# A helical minibinder against a viral DNA-repair methyltransferase

The target is the methylated-DNA--[protein]-cysteine S-methyltransferase from Megamimivirinae.

Target sequence: MDINIINTKLGKIKILSKNGFIYKAYFVEAGEKNKINDYSIADDVKDYFDGVSTKLLSNLKLKGTGFQKKVWKSIQKIPYGETKTYSEIAVEIGFPNSCRAVANACGQNKIALFVPCHRVVGKNNIGGYKWTTQRKKWLLEFEKNNSKLEILYLQNTPT

Starting binder sequence: MEGMTLSELRELAQRLLYIKRHSPSRPERRAAHREWPAAAAEHQRVEEEERRTGRPVRARAPQ

Co-folded model of the target and the binder:
């Protein structure tokens, strides 16, 4: 199991990987020492927070129930700078009455950023986030602001 | 970029955006990320000015 501990604007993120696949990613206390064992993962995280990349390129290994994996895979399809509601995810995975179970699966996410559960919100509220609502709010604003110029440019210069 | 025509600016801005999103080269993606905003803004400025005046406009140096 390879460990990366990387500074970000949201604090340190600890990433556990094996054979080039990420199994866990989560925010840790400031006292943990920085460590880079896989520079491609570290570069991926840096490029995301620098606004260079709108995609995280590292490979993931999702471990969970069949329902959890359906939720997490649906979340992975949410474009950078956009959101979906818990009920929209429930509809997409074929269980339209499972909104609460979808929210539970989001709270069980083991891979911050790479499974972008920060992009799943309530209909009338931001919703919870396993790594604090402060981080969720920051991520949503960051992605929205970073994508704004590209969206406007593309709207004014259709191919 | 200074002195480019509208057509050249459009091609530059579109190429930089493509590189930002799709290049397999991390240095190229990072360079395009730095360069694209100025190119995109100047492309749009020149396009608007040509539409407003009906006359050719050349790109300015980045600010």
């Amino acid at each position: 199991m390879d460990i990366n501990i990387i500074n970000t604007k949201l604090g340190k993120i600890k990433i556990l990987s094996k054979n080039g696949f990420i199994y866990k990613a989560y925010f840790v206390e400031a006292g943990e020492k920085n460590k880079i064992n896989d520079y491609s993962i570290a570069d991926d995280v840096k490029d995301y927070f620098d606004g260079v990349s709108t995609k995280l390129l590292s490979n993931l290994k999702l471990k969970g129930t069949g329902f959890q994996k359906k939720v997490w895979k649906s979340i992975q399809k949410i474009p950078y700078g956009e959101t979906k509601t818990y009920s929209e995810i429930a509809v997409e995975i074929g269980f339209p009455n499972s909104c609460r179970a979808v929210a539970n699966a989001c709270g069980q996410n083991k891979i911050a950023l790479f499974v972008p559960c920060h992009r799943v919100v309530g209909k009338n509220n931001i919703g919870g986030y396993k790594w604090t609502t402060q981080r969720k709010k920051w991520l949503l604003e960051f992605e929205k602001n970073n994508s704004k110029l590209e969206i406007l440019y593309l709207q004014n210069t259709p191919t | 970029m200074e002195g480019m025509t509208l057509s050249e600016l459009r091609e530059l801005a579109q190429r930089l955006l493509y590189i930002k999103r799709h290049s397999p080269s991390r240095p190229e993606r990072r360079a395009a990320h730095r360069e694209w905003p100025a190119a995109a803004a100047e492309h749009q400025r020149v396009e608007e000015e040509e539409r407003r005046t009906g006359r050719p406009v050349r790109a300015r140096a980045p600010q």

The 63-residue binder lays two helices across the target. At one end, binder Arg26 and Arg30 form salt bridges with an acidic patch made of target Asp43, Asp47 and Asp50. In the middle, binder Lys20 and Arg21 pair with target Glu150. At the other end, binder Ala13, Trp36, Ala40, His43 and Gln44 surround target Tyr153, with Leu17 against target Leu154 nearby.

Nothing here was assayed; all structures and effects on binding are computed. Each candidate carries substitutions in the binder, made on the best design so far and compared with it.

## Helix 2, from the hydrophobic patch to the aspartates

Following Trp36Phe, the complex shows improved predicted binding. The smaller ring keeps tryptophan's contacts with target Leu149, Glu150 and Tyr153. Binder Gln44 leaves that tyrosine while Gln14 meets it, and binder Lys20 gains contacts with target Val52 and the Gly51 backbone. Phenylalanine may let both helices settle more closely, and it is carried forward.

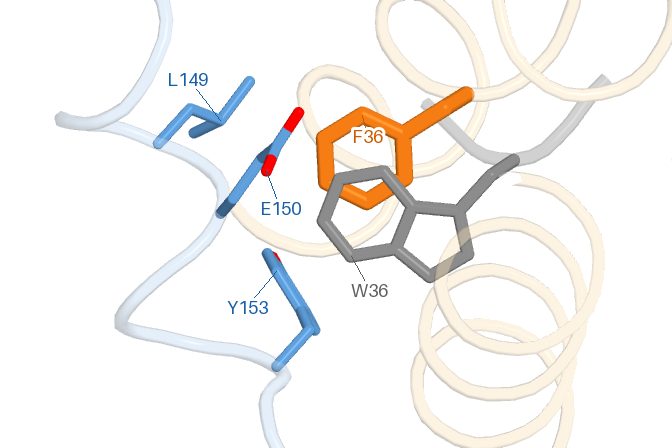
Trp36Phe beside target Leu149, Glu150 and Tyr153, with the old side chain gray, the new one orange and target residues blue. Dashes in these pictures mark polar contacts in a single prediction; only those that persist from model to model count as bonds in the text.

With Arg26Phe, predicted binding deteriorates sharply. The arginine forms salt bridges with target Asp43 and Asp47, which a neutral ring cannot replace, and the model no longer places the binder reliably. This charge pairing looks like an anchor.

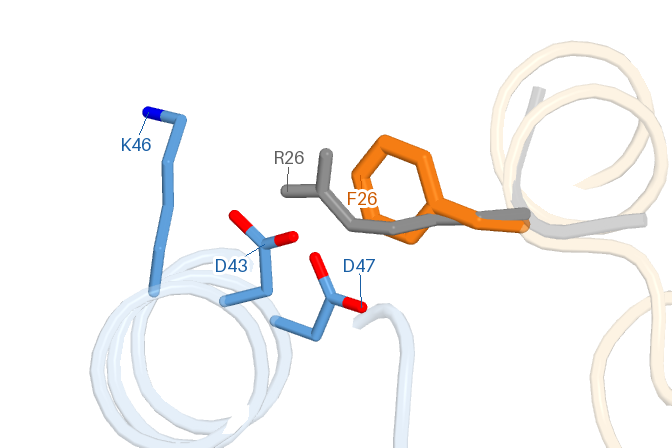
Arg26Phe, overlaid on the earlier pose, near target Asp43, Lys46 and Asp47.

Against the best design so far, Arg30Pro likely loses heavily on binding. Arg30 pairs with target Asp47 and Asp50 and rests on Val52, whereas the variant has no dependable docking. Proline cannot reach those partners and, lacking a backbone NH, probably distorts helix 2.

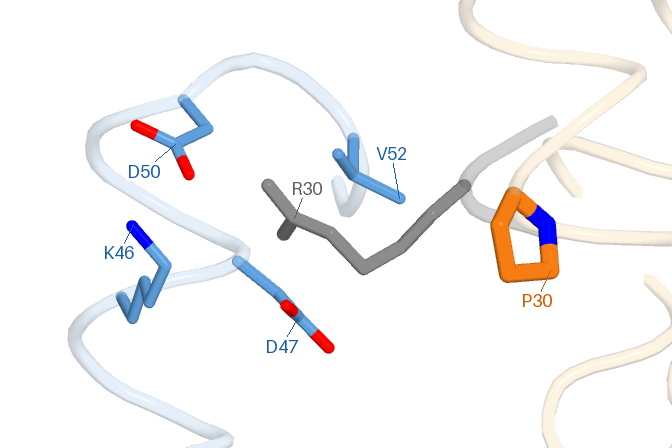
Arg30Pro, overlaid on the earlier pose, near target Lys46, Asp47, Asp50 and Val52.

On this prediction, Arg26Asn with Ala40Lys would make binding much weaker. Asparagine is short and uncharged where arginine reaches the target's aspartates, and lysine puts a long, charged chain where alanine fits against target Leu149 and Tyr153. Either could explain why no clear binding mode emerges.

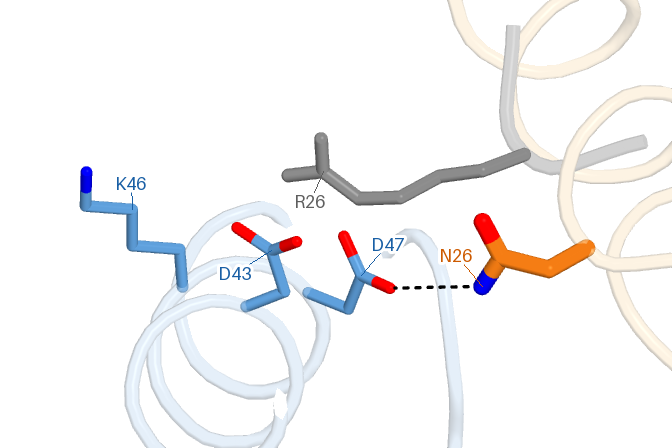
Arg26Asn near target Asp43, Lys46 and Asp47.

The predicted outcome of Arg29Phe with Phe36Ile is a large loss of binding. Arg29 only grazes target Asp47 and Val52, though its charge suits the area. Isoleucine stays hydrophobic but lacks the flat ring that lies against target Leu149 and Tyr153. The binder's position becomes uncertain, and the effects cannot be separated.

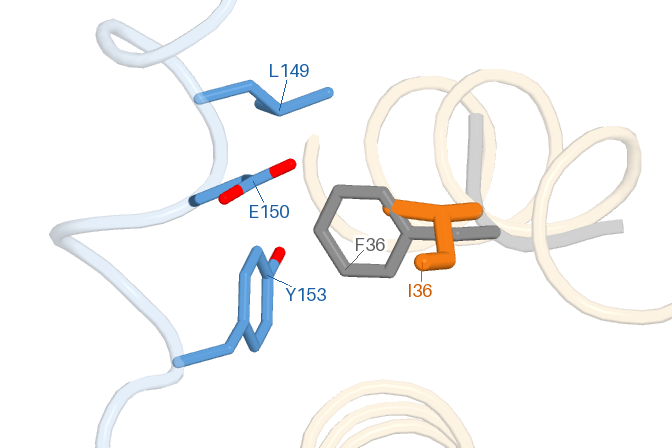
Phe36Ile, overlaid on the earlier pose, beside target Leu149, Glu150 and Tyr153.

## Helix 1 and the surface around target Tyr153

Ala13Met, compared with the best design so far, is predicted to bind more weakly. Methionine still touches target Tyr153, and binder Arg21 gains contacts with target Val52 and Thr54. However, binder Phe36 loses target Glu150, while Ala40 loses target Leu149 and its backbone hydrogen bond to Tyr153. The extra bulk seems to shift helix 2.

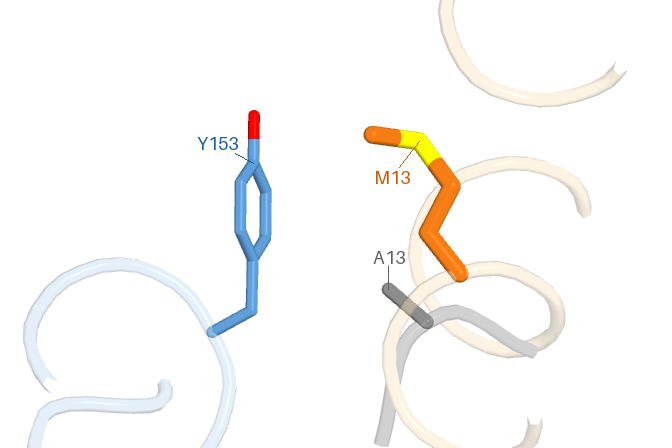
Ala13Met beside target Tyr153.

Following Leu17Asn and His43Phe, the modelled complex shows severely impaired binding. Leucine covers target Glu150, Tyr153 and Leu154, and histidine hydrogen-bonds to Tyr153. The pair removes a hydrophobic contact and a polar one together, and the resulting pose is too uncertain to interpret.

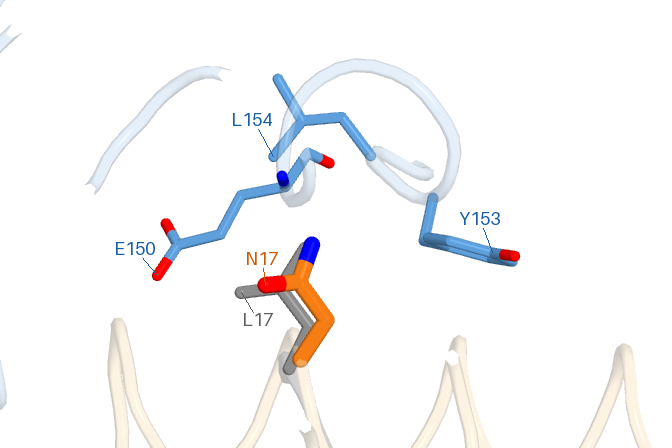
Leu17Asn, overlaid on the earlier pose, beside target Glu150, Tyr153 and Leu154.

With Ala13Leu and Arg21Gln, predicted binding deteriorates. Glutamine gives up arginine's salt bridge to target Glu150 and its contact with Leu154. Leucine stays on target Tyr153, but binder Phe36 and Ala40 lose packing much as they do with methionine. Crowding at position 13 may therefore add to the cost of the missing charge.

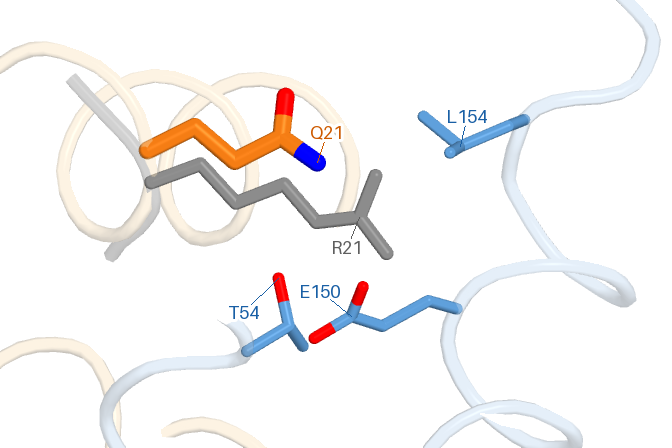
Arg21Gln near target Thr54, Glu150 and Leu154.

## Along the length of helix 2

Against the best design so far, Arg26Lys with Phe36Glu likely loses by a wide margin. Lysine keeps the charge facing target Asp43 and Asp47, but lacks arginine's forked tip. Glutamate puts a negative charge against target Leu149 and Glu150, which should be costly. The model finds no convincing arrangement, and lysine cannot be judged separately.

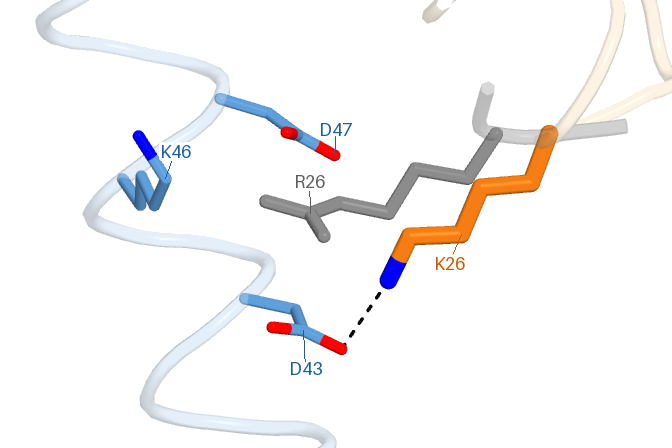
Arg26Lys near target Asp43, Lys46 and Asp47.

On this prediction, Arg30Tyr with Val57Ala would make binding stronger. Tyrosine replaces the salt bridges to target Asp47 and Asp50 with hydrogen bonds, and packs against both residues and Val52. It also removes a positive charge from beside target Lys46. Position 57, in a loop, has no lasting target contact either way, so tyrosine is the more plausible cause, though it is not tested alone. Both substitutions are kept.

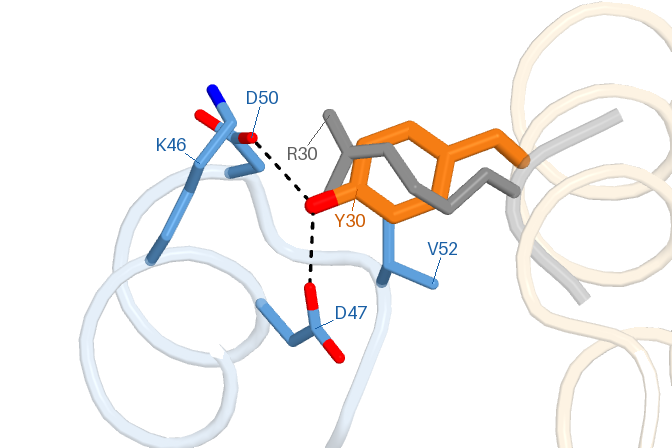
Arg30Tyr among target Lys46, Asp47, Asp50 and Val52.

The predicted outcome of Arg34Tyr is no real change in binding. Neither side chain engages the target consistently, so the ring has little to offer here, and arginine stays.

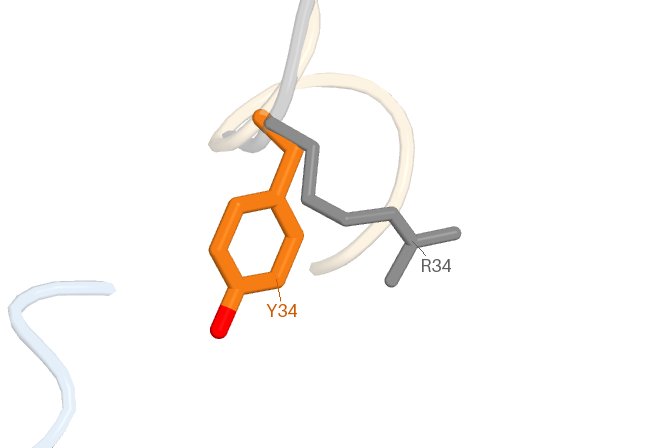
Arg34Tyr, with no target residue close enough to be drawn.

His43Ile, compared with the best design so far, is predicted to be much weaker. Isoleucine still touches target Tyr153 but cannot hydrogen-bond to it, and binder Ala13 and Gln14 lose hold of that ring. Histidine may help orient the tyrosine for its other partners.

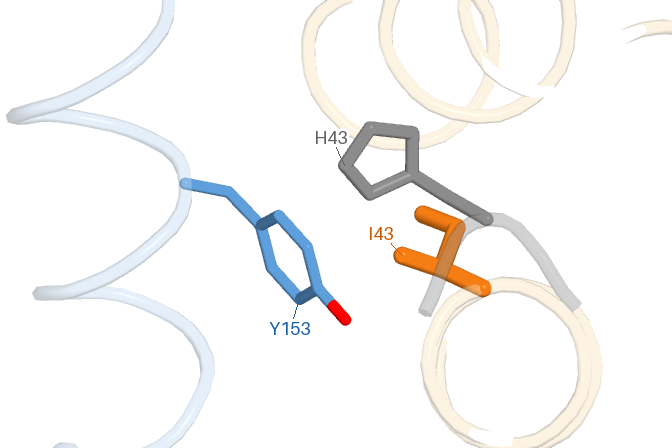
His43Ile beside target Tyr153.

Following Arg26Phe and Arg29His, predicted binding is greatly impaired. The salt bridges to target Asp43 and Asp47 are again removed, and histidine replaces an arginine at the fringe of Asp47 and Val52. The docking is unresolved, as with Arg26Phe alone, so histidine provides no evident rescue.

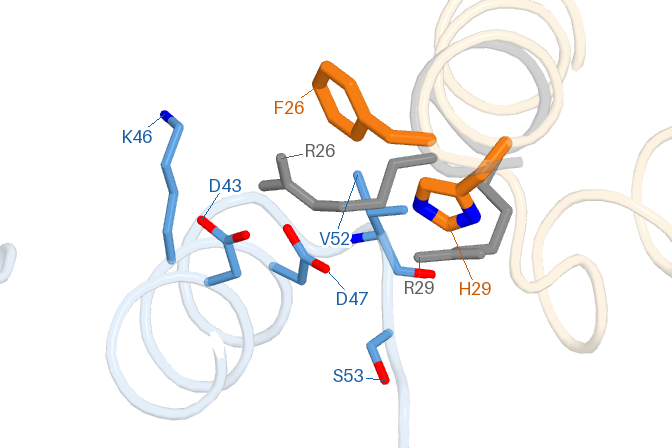
Arg26Phe and Arg29His, overlaid on the earlier pose, near target Asp43, Lys46, Asp47, Val52 and Ser53.

## Both helices around target Leu149, Glu150 and Tyr153

With Ile19Glu and Pro37Leu, predicted binding improves. Position 19 stays clear of the target, and leucine, like proline, only brushes target Leu149. Elsewhere, binder Arg10 gains a hydrogen bond to the backbone of target Leu152 and Gln44 gains one to Tyr153, while Ala40 loses Leu149. Removing proline may regularize helix 2, and glutamate may suit solvent better than isoleucine, but neither effect is isolated. Both substitutions are carried forward.

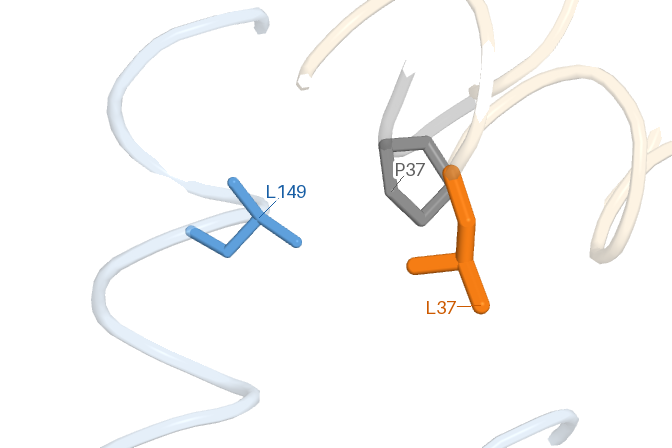
Pro37Leu near target Leu149.

Against the best design so far, Lys20Gly with Gln44Tyr likely loses badly. Glycine forfeits lysine's salt bridge to target Glu150, its hydrogen bond to the Gly51 backbone and most of its contact with Val52. Tyrosine loses glutamine's hydrogen bond to target Tyr153 and finds no steady partner. Binder Gln14 and Arg21 make new hydrogen bonds to the target backbone, apparently too little to compensate, and Phe36 and Ala40 also shed contacts.

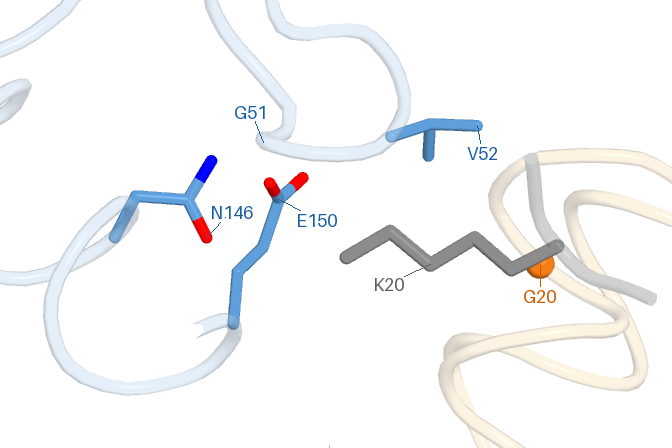
Lys20Gly near target Gly51, Val52, Asn146 and Glu150.

On this prediction, His43Phe alone would make binding far weaker. The ring still lies against target Tyr153, but the hydrogen bond is gone, and binder Leu17 and Gln44 also lose their contacts with that tyrosine. Small gains at binder Gln14 and Ala40 do not offset this. As with isoleucine, packing seems a poor replacement for histidine's polar contact.

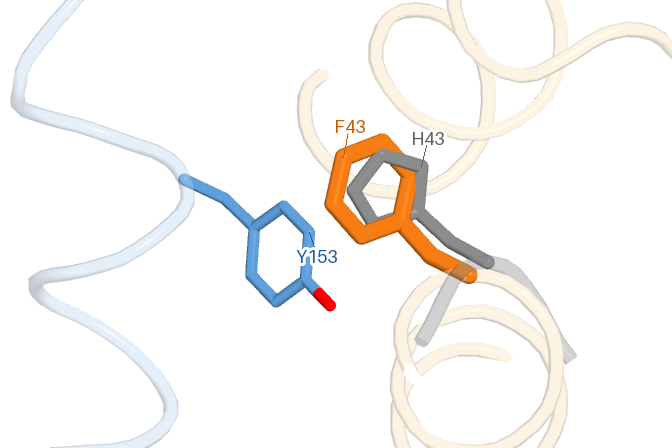
His43Phe beside target Tyr153.

The predicted outcome of Leu17Asn alone is a loss of binding. Asparagine hydrogen-bonds to the backbone of target Glu150 and Tyr153 but gives up Leu154. Binder Lys20 loses target Gly51 and Val52, and Phe36 loses Glu150. Hydrophobic coverage appears to be worth more here than added hydrogen bonds.

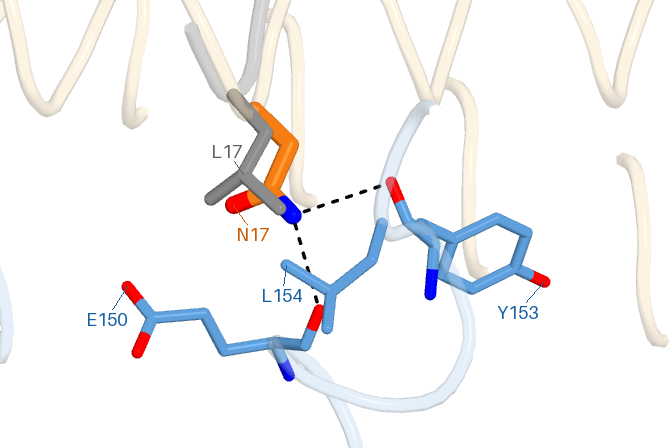
Leu17Asn beside target Glu150, Tyr153 and Leu154.

Ala40Leu, compared with the best design so far, is predicted to be much weaker. Leucine reaches target Leu149, but the backbone hydrogen bond to Tyr153 disappears. Binder Arg10 loses target Leu152, and Ala13 and Gln14 lose Tyr153. The larger side chain probably wedges this end of the interface open.

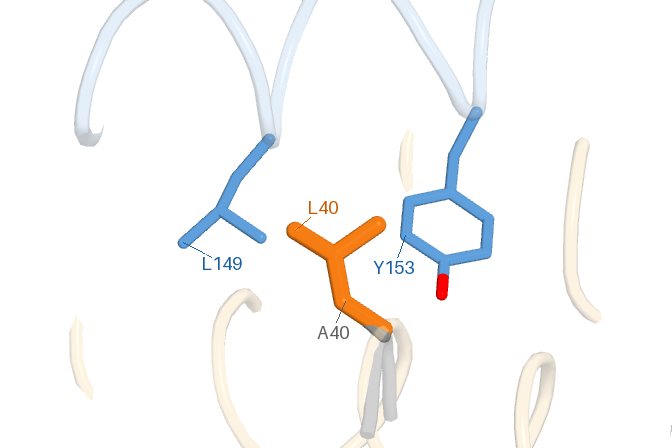
Ala40Leu beside target Leu149 and Tyr153.

## The final interface

The best design overall combines Trp36Phe, Arg30Tyr, Val57Ala, Ile19Glu and Pro37Leu. It is predicted to bind far better than the start, with a confidently modelled interface.

Final binder sequence: MEGMTLSELRELAQRLLYEKRHSPSRPERYAAHREFLAAAAEHQRVEEEERRTGRPARARAPQ

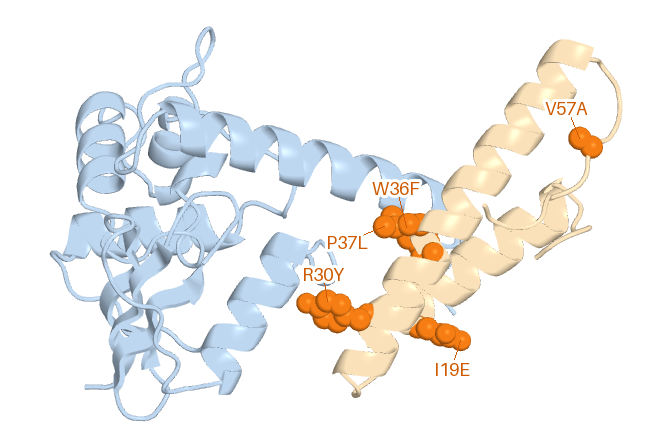
The whole final complex, with the target pale blue, the binder pale orange and side chains that differ from the start as orange spheres.

At the target's acidic patch, the predictions favor arginine at binder position 26 for Asp43 and Asp47, with binder Arg29 also pairing with Asp47. At position 30 they favor tyrosine, which combines hydrogen bonding with packing. In the middle, binder Lys20 and Arg21 supply positive charge for target Glu150, and binder His33 rests on target Gly51 and Val52, although the evidence for these is less direct.

Around target Tyr153, the predictions favor a close fit: phenylalanine at binder position 36, hydrophobic leucine at 17, small alanines at 13 and 40, and a hydrogen-bonding histidine at 43. They argue against bulk at 13 or 40, asparagine at 17, a purely hydrophobic residue at 26 or 43, and proline within helix 2.